Substitutions in a minibinder against a bacterial globin

The starting design was a helical minibinder of 70 residues, modelled against a bacterial globin with its second and fourth helices forming most of the interface. All structures and effects on binding described here were computed, and none was measured.

Target sequence: MTLPKAQYGQGDATYQAAGKFEGILKLVVAFYGYMDTLPEAQHIRAMHPKDLELSIDKLACFLSGWMGGPRLYREKYGVIAIPSAHSHLNIGSAERDAWLMCMEKALADQDYSTDLQGYLLKQLAVPAERCRNLD

Starting binder sequence: NSMTWEELYEIIKGFNFNQLTSFIQNNDDAFQAAKEFVDNTPEEELTDFEKDLKDVVEEAEGMAEILFSN

A model of the two together, with the target as the first chain:
């Protein structure tokens, strides 16, 4: 008899299912690979530095805590809340959708169940939309 | 509009910091209720738990930098 899979969003269950930090790092590397190459992602790519090494580490560390794992972003980079100057980013529907497209493709590259892929994409759509400040 | 502070508190009381972070960052109704509460409560009146919640709200507000830049 197979027990139900862990309930995502409880404790560190999502973090474990994503493969802990090593799995999250693989996901994030793939994600930025798509951002580098997809035409739809040109605008969000331009918001990042030329060298993505720091961006990769920052997002992977953030997602660790976001999934219920260790708060690696806070440990390594401190508090995320940065002054209102960050509101200068121009995030419209196209930027939100491109971000989610890169993530969807990156999720599909991993050895993740369809349930985990759907959960992560649905949950990440919430903060991605929260960032939108243009039509 | 869709969640009161009282409703939110009943869900999150007893959460550790990681559970708060996960719940608030993934639930817009919870985020809005938490933000309204912490914005309208003087910091000296917040409990230690509510100060943790304030930190989580501030993290969620910084999300654009994390998702869309360095």
């Amino acid at each position: 008899m197979t027990l139900p899979k862990a309930q995502y969003g409880q404790g560190d269950a999502t973090y474990q299912a994503a493969g802990k930090f090593e799995g999250i790092l693989k996901l994030v590397v793939a994600f930025y690979g798509y951002m580098d190459t997809l035409p739809e992602a040109q605008h969000i790519r331009a918001m990042h530095p030329k060298d993505l090494e720091l961006s990769i580490d920052k997002l992977a560390c953030f997602l660790s805590g976001w999934m219920g794992g260790p708060r690696l972003y806070r440990e390594k980079y401190g508090v995320i809340a940065i002054p209102s100057a960050h509101s200068h980013l121009n995030i419209g529907s196209a930027e939100r959708d491109a971000w989610l497209m890169c993530m969807e493709k990156a999720l599909a590259d991993q050895d993740y169940s369809t349930d985990l892929q759907g959960y992560l994409l649905k949950q990440l759509a919430v903060p991605a939309e929260r960032c939108r400040n243009l039509d | 509009n869709s969640m009161t502070w009282e409703e939110l508190y009943e869900i999150i009381k007893g959460f550790n910091f990681n559970q708060l972070t996960s719940f608030i960052q993934n639930n817009d109704d919870a985020f809005q209720a938490a933000k309204e509460f912490v914005d309208n409560t003087p910091e000296e009146e917040l409990t230690d738990f509510e100060k943790d919640l304030k930190d989580v709200v501030e993290e969620a507000e910084g999300m654009a930098e994390i998702l869309f830049s360095n």

Binder helix 4 laid M63, A64, I66, L67 and F68 across a largely nonpolar surface that included target F62, I80, W99, P127 and C131. From helix 2, Q25 and N26 met target W66, while F17 leaned on target R71. Salt bridges joined binder D28 to target R130 and binder E59 to target R74. Each mutant was made from, and compared with, the best design so far, called the incumbent.

The first mutant carried E65R, reversing the charge of a helix 4 glutamate that only grazed target L89. With E65R in place, predicted binding was about the same as for the incumbent, and the starting design was kept. The arginine brushed target A81 and P83. Neither side chain was much engaged, which probably explained why the charge mattered so little.

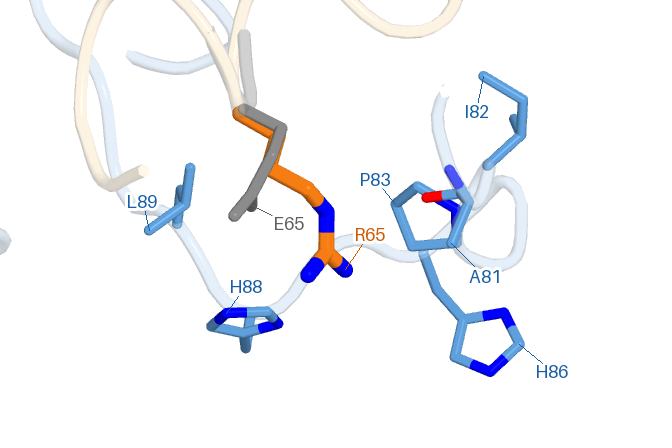
E65R near target A81, P83 and L89, with the old side chain in gray, the new one in orange and target residues in blue. These views use one predicted model apiece and draw its polar contacts as dashes; the discussion ignores those that don't recur across predictions.

E59V/S69R changed two sites on helix 4. Binder E59 had paired with target R74 and rested against I80, while binder S69 lay against target L89. Carrying both substitutions, the binder formed a modelled interaction that matched the incumbent's, and neither was retained. V59 gave up the salt bridge but touched target F62 and I80, and R69 stayed on target L89. Nonpolar contact may have made up for the lost charge pair.

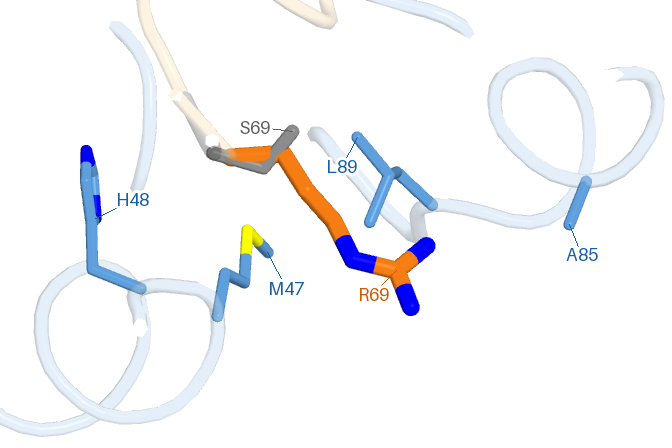
S69R with target M47, H48, A85 and L89.

F17D replaced the helix 2 phenylalanine that leaned on target R71. When it was introduced, the prediction showed steady binding, so the incumbent stood. D17 found no lasting partner, despite a charge complementary to the arginine, and elsewhere binder I66 picked up target L59. Either the ring had contributed little or the added contact offset its loss.

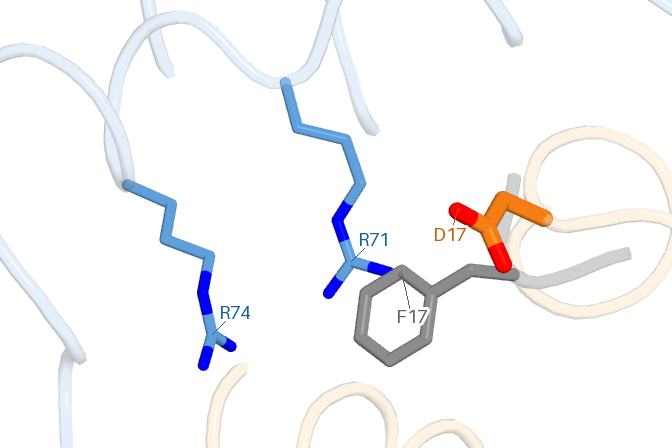
F17D beside target R71 and R74.

E59L/E65Y removed two helix 4 glutamates, the first bridged to target R74 and touching I80, the second at the fringe of target L89. With the pair in place, computed binding was level with the incumbent's, and the mutant was set aside. Binder L59 settled against target F62 and I80, and Y65 against target I82. These hydrophobic contacts looked chemically suitable, but were apparently worth no more than what they replaced.

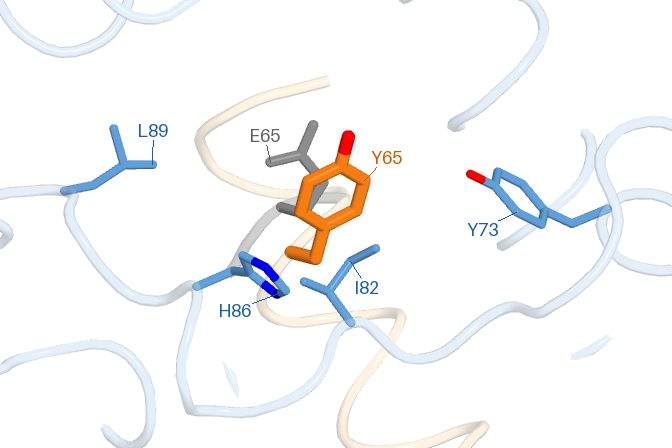
E65Y among target Y73, I82, H86 and L89.

T21W/I66L combined a change at helix 2 T21, which had no stable target contact, with one at helix 4 I66, which sat among target F62, Y73 and I80. The binder carrying them was predicted to interact about as strongly as the incumbent, which stayed. W21 reached target W66, while binder L66 kept target F62 and Y73 and exchanged I80 for K58. Both changes may have been neutral, or their effects may have cancelled.

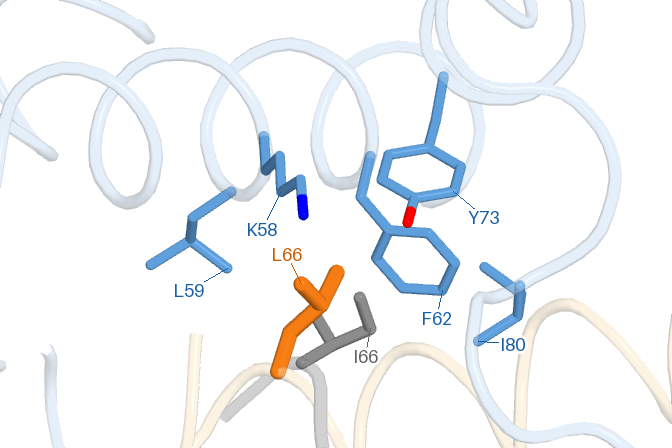
I66L with target K58, L59, F62, Y73 and I80.

E59Y, made alone, put an aromatic ring in place of the glutamate that contacted target R74 and I80. On its introduction, modelled binding held steady, and it was not carried forward. The tyrosine lay against target F62 and I80, as valine and leucine had. This suggested that the salt bridge from position 59 could be traded for nonpolar contact at little cost or benefit.

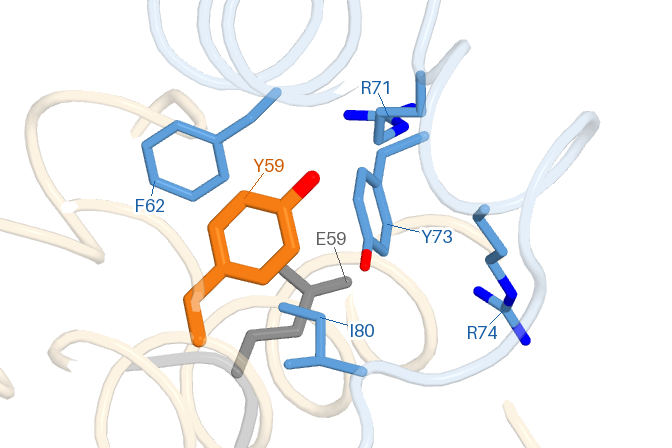
E59Y near target F62, R74 and I80.

Q25Y/E65M altered helix 2 Q25, which lay against target F62 and W66, and helix 4 E65, with its glancing approach to target L89. With both in place, expected binding was much like the incumbent's, and neither was kept. Y25 retained target W66, lost F62 and made a backbone hydrogen bond with R130. Binder M65 met target P83, and binder E58 gained target V79. The contacts did not explain why these additions brought no benefit.

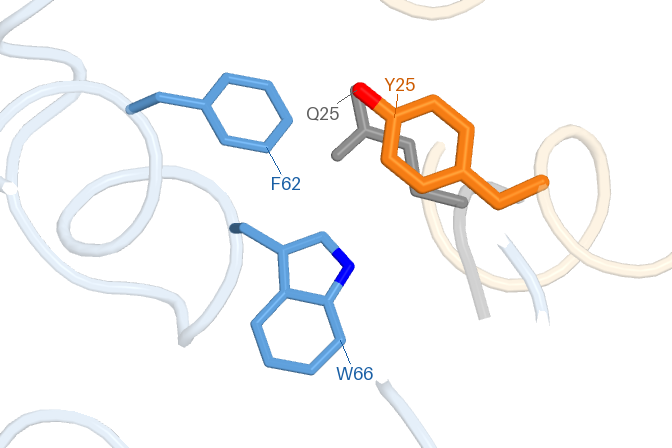
Q25Y beside target F62 and W66.

S69L enlarged the serine at the end of helix 4 that rested on target L89. Carrying S69L, the binder formed a predicted interaction equal to that of the incumbent, which was still the starting design. The leucine skimmed target M47, H48, P49, S55 and L89 without seating firmly, so it probably buried too little surface to matter.

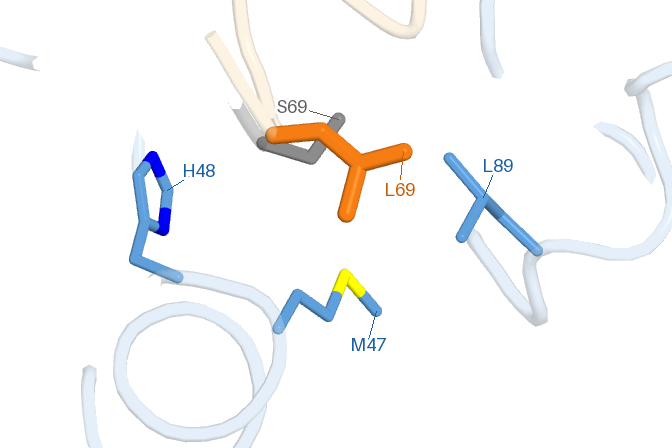
S69L with target M47, H48 and L89.

N16D/I24V changed N16, in the loop before helix 2 and without a consistent target partner, and helix 2 I24, which just reached target R130. When the pair was introduced, the prediction showed tighter binding, and this mutant became the incumbent. D16 formed a hydrogen bond to the backbone of target G11, while V24 made no stable contact. A carboxylate is a good acceptor for a backbone amide, so anchoring of the target loop was a plausible cause, although neither substitution was tested alone.

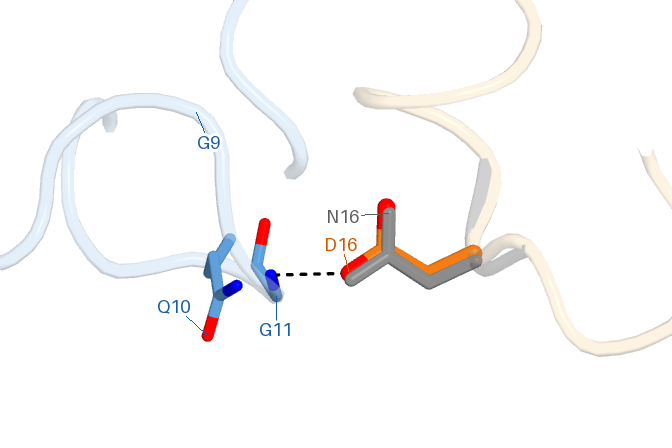
N16D near target G9, Q10 and G11, with the old binder superimposed on the new pose.

A60V added bulk to a helix 4 alanine that lightly touched target R130. With A60V in place, computed binding was stronger than for the incumbent, and the substitution was carried forward. The valine itself still only grazed that arginine. Elsewhere, binder Q25 gained a hydrogen bond to the backbone of target Q123, binder E58 formed a salt bridge with target R74, and binder E61 left target I82. The benefit may therefore have come from a small shift in how the helices sat.

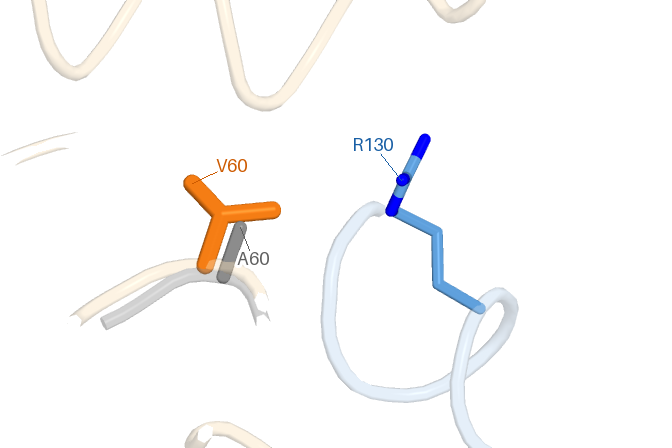
A60V beside target R130.

Q19R placed a positive charge on helix 2, where the glutamine had brushed target G9 and Q10. Carrying Q19R, the binder formed a modelled interaction far weaker than the incumbent's, and the mutant was dropped. R19 kept only a faint contact with target G9. Binder Q25 lost its hydrogen bond to the backbone of target Q123, although binder N70 gained a hydrogen bond to target Y32 and contact with S55. The long, charged side chain may have unsettled helix 2, but the contacts did not fully account for so large a loss.

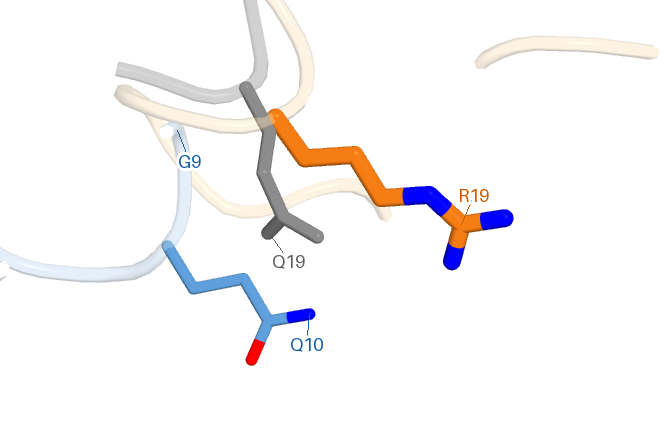
Q19R next to target G9 and Q10.

S22L replaced a helix 2 serine that was hydrogen bonded to target Q123. Once it was introduced, predicted binding was far tighter, and the mutant became the incumbent. L22 fitted against target G9, W66 and Q123. The leucine probably filled space that serine had left open, burying enough nonpolar surface to outweigh a hydrogen bond that water could also supply.

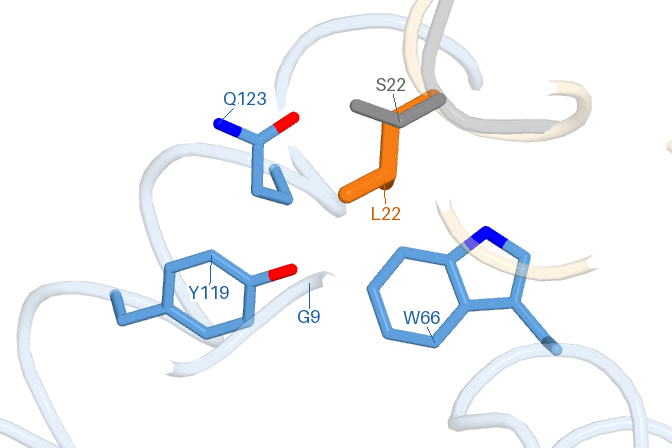
S22L among target G9, W66, Y119 and Q123.

D55E/E59N changed neighbouring turns of helix 4. Binder D55 had formed salt bridges with target R71 and R74, and binder E59 by now lay against target F62 and I80 without its earlier charge pair. With both in place, modelled binding was stronger than for the incumbent, and the pair was adopted. E55 kept the bridge to target R71 and lay along R74, while N59 touched only target F62. Binder N18 gained target M67, and binder E65 gained target P83 and a hydrogen bond to H88. Since the substituted sites themselves lost contacts, better seating elsewhere seemed the likelier cause, and neither substitution could be credited alone.

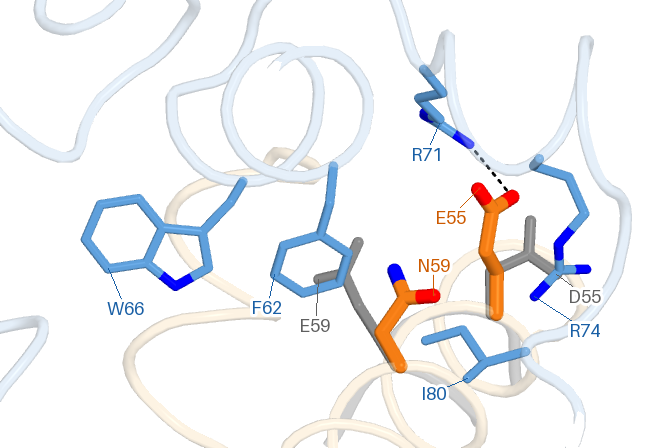
D55E/E59N with target F62, R71, R74 and I80.

E55W/A64Y put two large aromatics on helix 4, where E55 had paired with target R71 and touched R74, and A64 had sat against target C131. The binder carrying them formed a weaker computed interaction than the incumbent and was not kept. W55 lay against both arginines without a salt bridge. Y64 contacted target H86, L89 and C131 and hydrogen bonded to the backbones of H86 and L89. Binder D16 and E61 gained target Q10 and I82, respectively, while binder E58 and S69 lost target V79 and L89. The missing charge pair, or crowding by the rings, may have outweighed the additions.

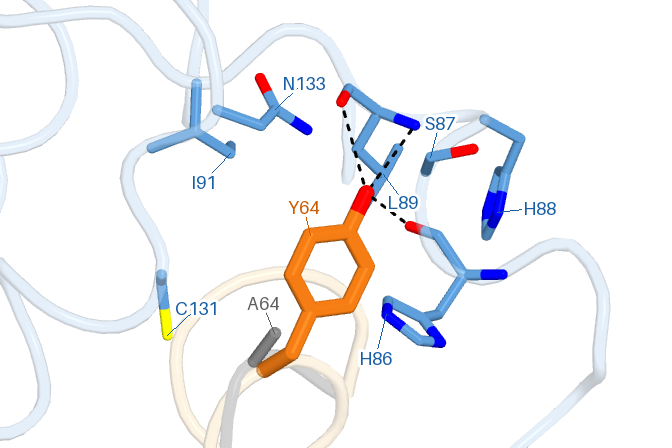
A64Y near target H86, L89 and C131.

D52P/N59Y replaced helix 4 D52, which formed a salt bridge with target R71, and N59, which touched target F62. When these were introduced, the prediction showed looser binding, and the incumbent stood. P52 had no lasting target contact. Y59 hydrogen bonded to the backbone of target F62 and lay against F62, G65 and W66. Binder L22 regained a contact with target W66 that had lapsed, while binder T21 lost one it had acquired there, and binder N18 left target M67. Tyrosine at 59 had been tolerated in the starting design, so suspicion fell on proline, which removed a salt bridge and can distort a helix, although its effect was not isolated.

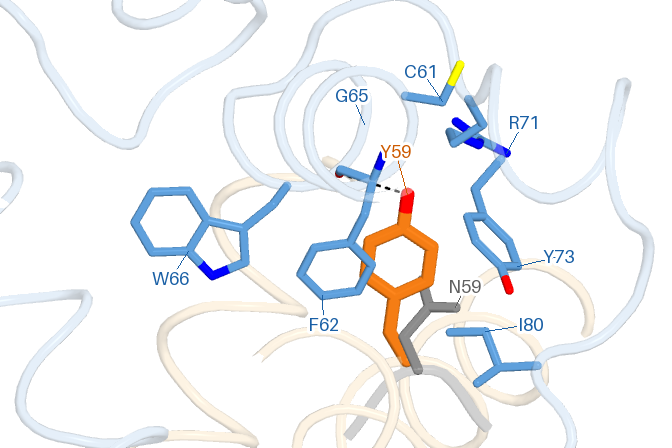
N59Y with target F62, G65, W66 and I80.

N18Q/L67F enlarged two well-engaged residues. On helix 2, N18 touched target G9, M67 and G68 and hydrogen bonded to the backbone of W66. On helix 4, L67 lay against target W99 and P127, with a backbone hydrogen bond to W99. With both substitutions in place, predicted binding was about the same as for the incumbent, which was retained. Q18 and F67 preserved those contacts and added target Q10 and A128, respectively. Binder Q25 gained a backbone hydrogen bond with target R130 and binder I66 reached target L59, while binder F31 left target R130. Both sites seemed to accept extra bulk without profiting from it.

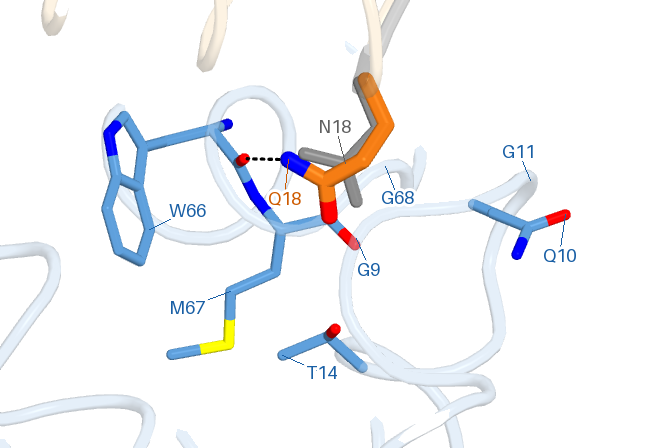
N18Q among target G9, Q10, W66, M67 and G68.

The best design overall carried N16D/S22L/I24V/D55E/E59N/A60V. It was predicted to bind far more strongly than the starting design, and its interface was modelled with confidence.

Final binder sequence: NSMTWEELYEIIKGFDFNQLTLFVQNNDDAFQAAKEFVDNTPEEELTDFEKDLKEVVENVEGMAEILFSN

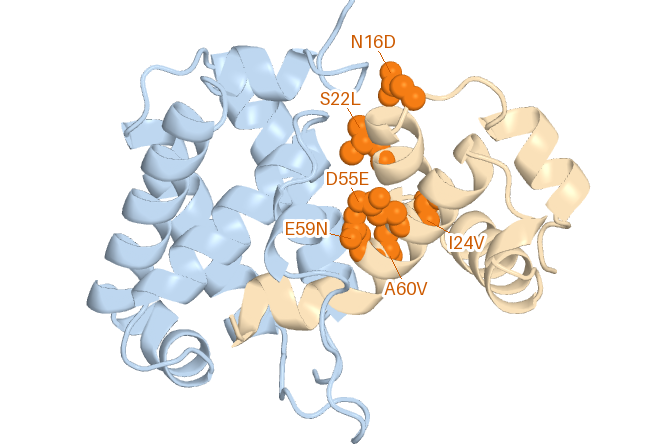
The whole final complex, with the target in pale blue, the binder in pale orange and the side chains that differ from the start as orange spheres.

Taken together, the predictions favored a binder with a hydrophobic face on helix 4: M63 and I66 against target F62, L67 and F68 against target W99, and a small A64 beside target C131. On helix 2 they favored leucine at 22, near target G9 and Q123, the clearest gain from a single substitution. Around it, polar side chains at binder 16, 18 and 25 hydrogen bonded to the target backbone. Valine was preferred to alanine at binder 60, apparently for an indirect reason. Acidic residues faced the target's arginines, with binder D28 at R130, D52 and E55 at R71, and E58 at R74.

The predictions argued against arginine at binder 19, and against the combinations that removed an acidic partner of target R71 while adding proline or large aromatics to helix 4. Binder positions 59, 65 and 69 accepted varied side chains in the starting design, but extra hydrophobic bulk there brought no gain in predicted binding.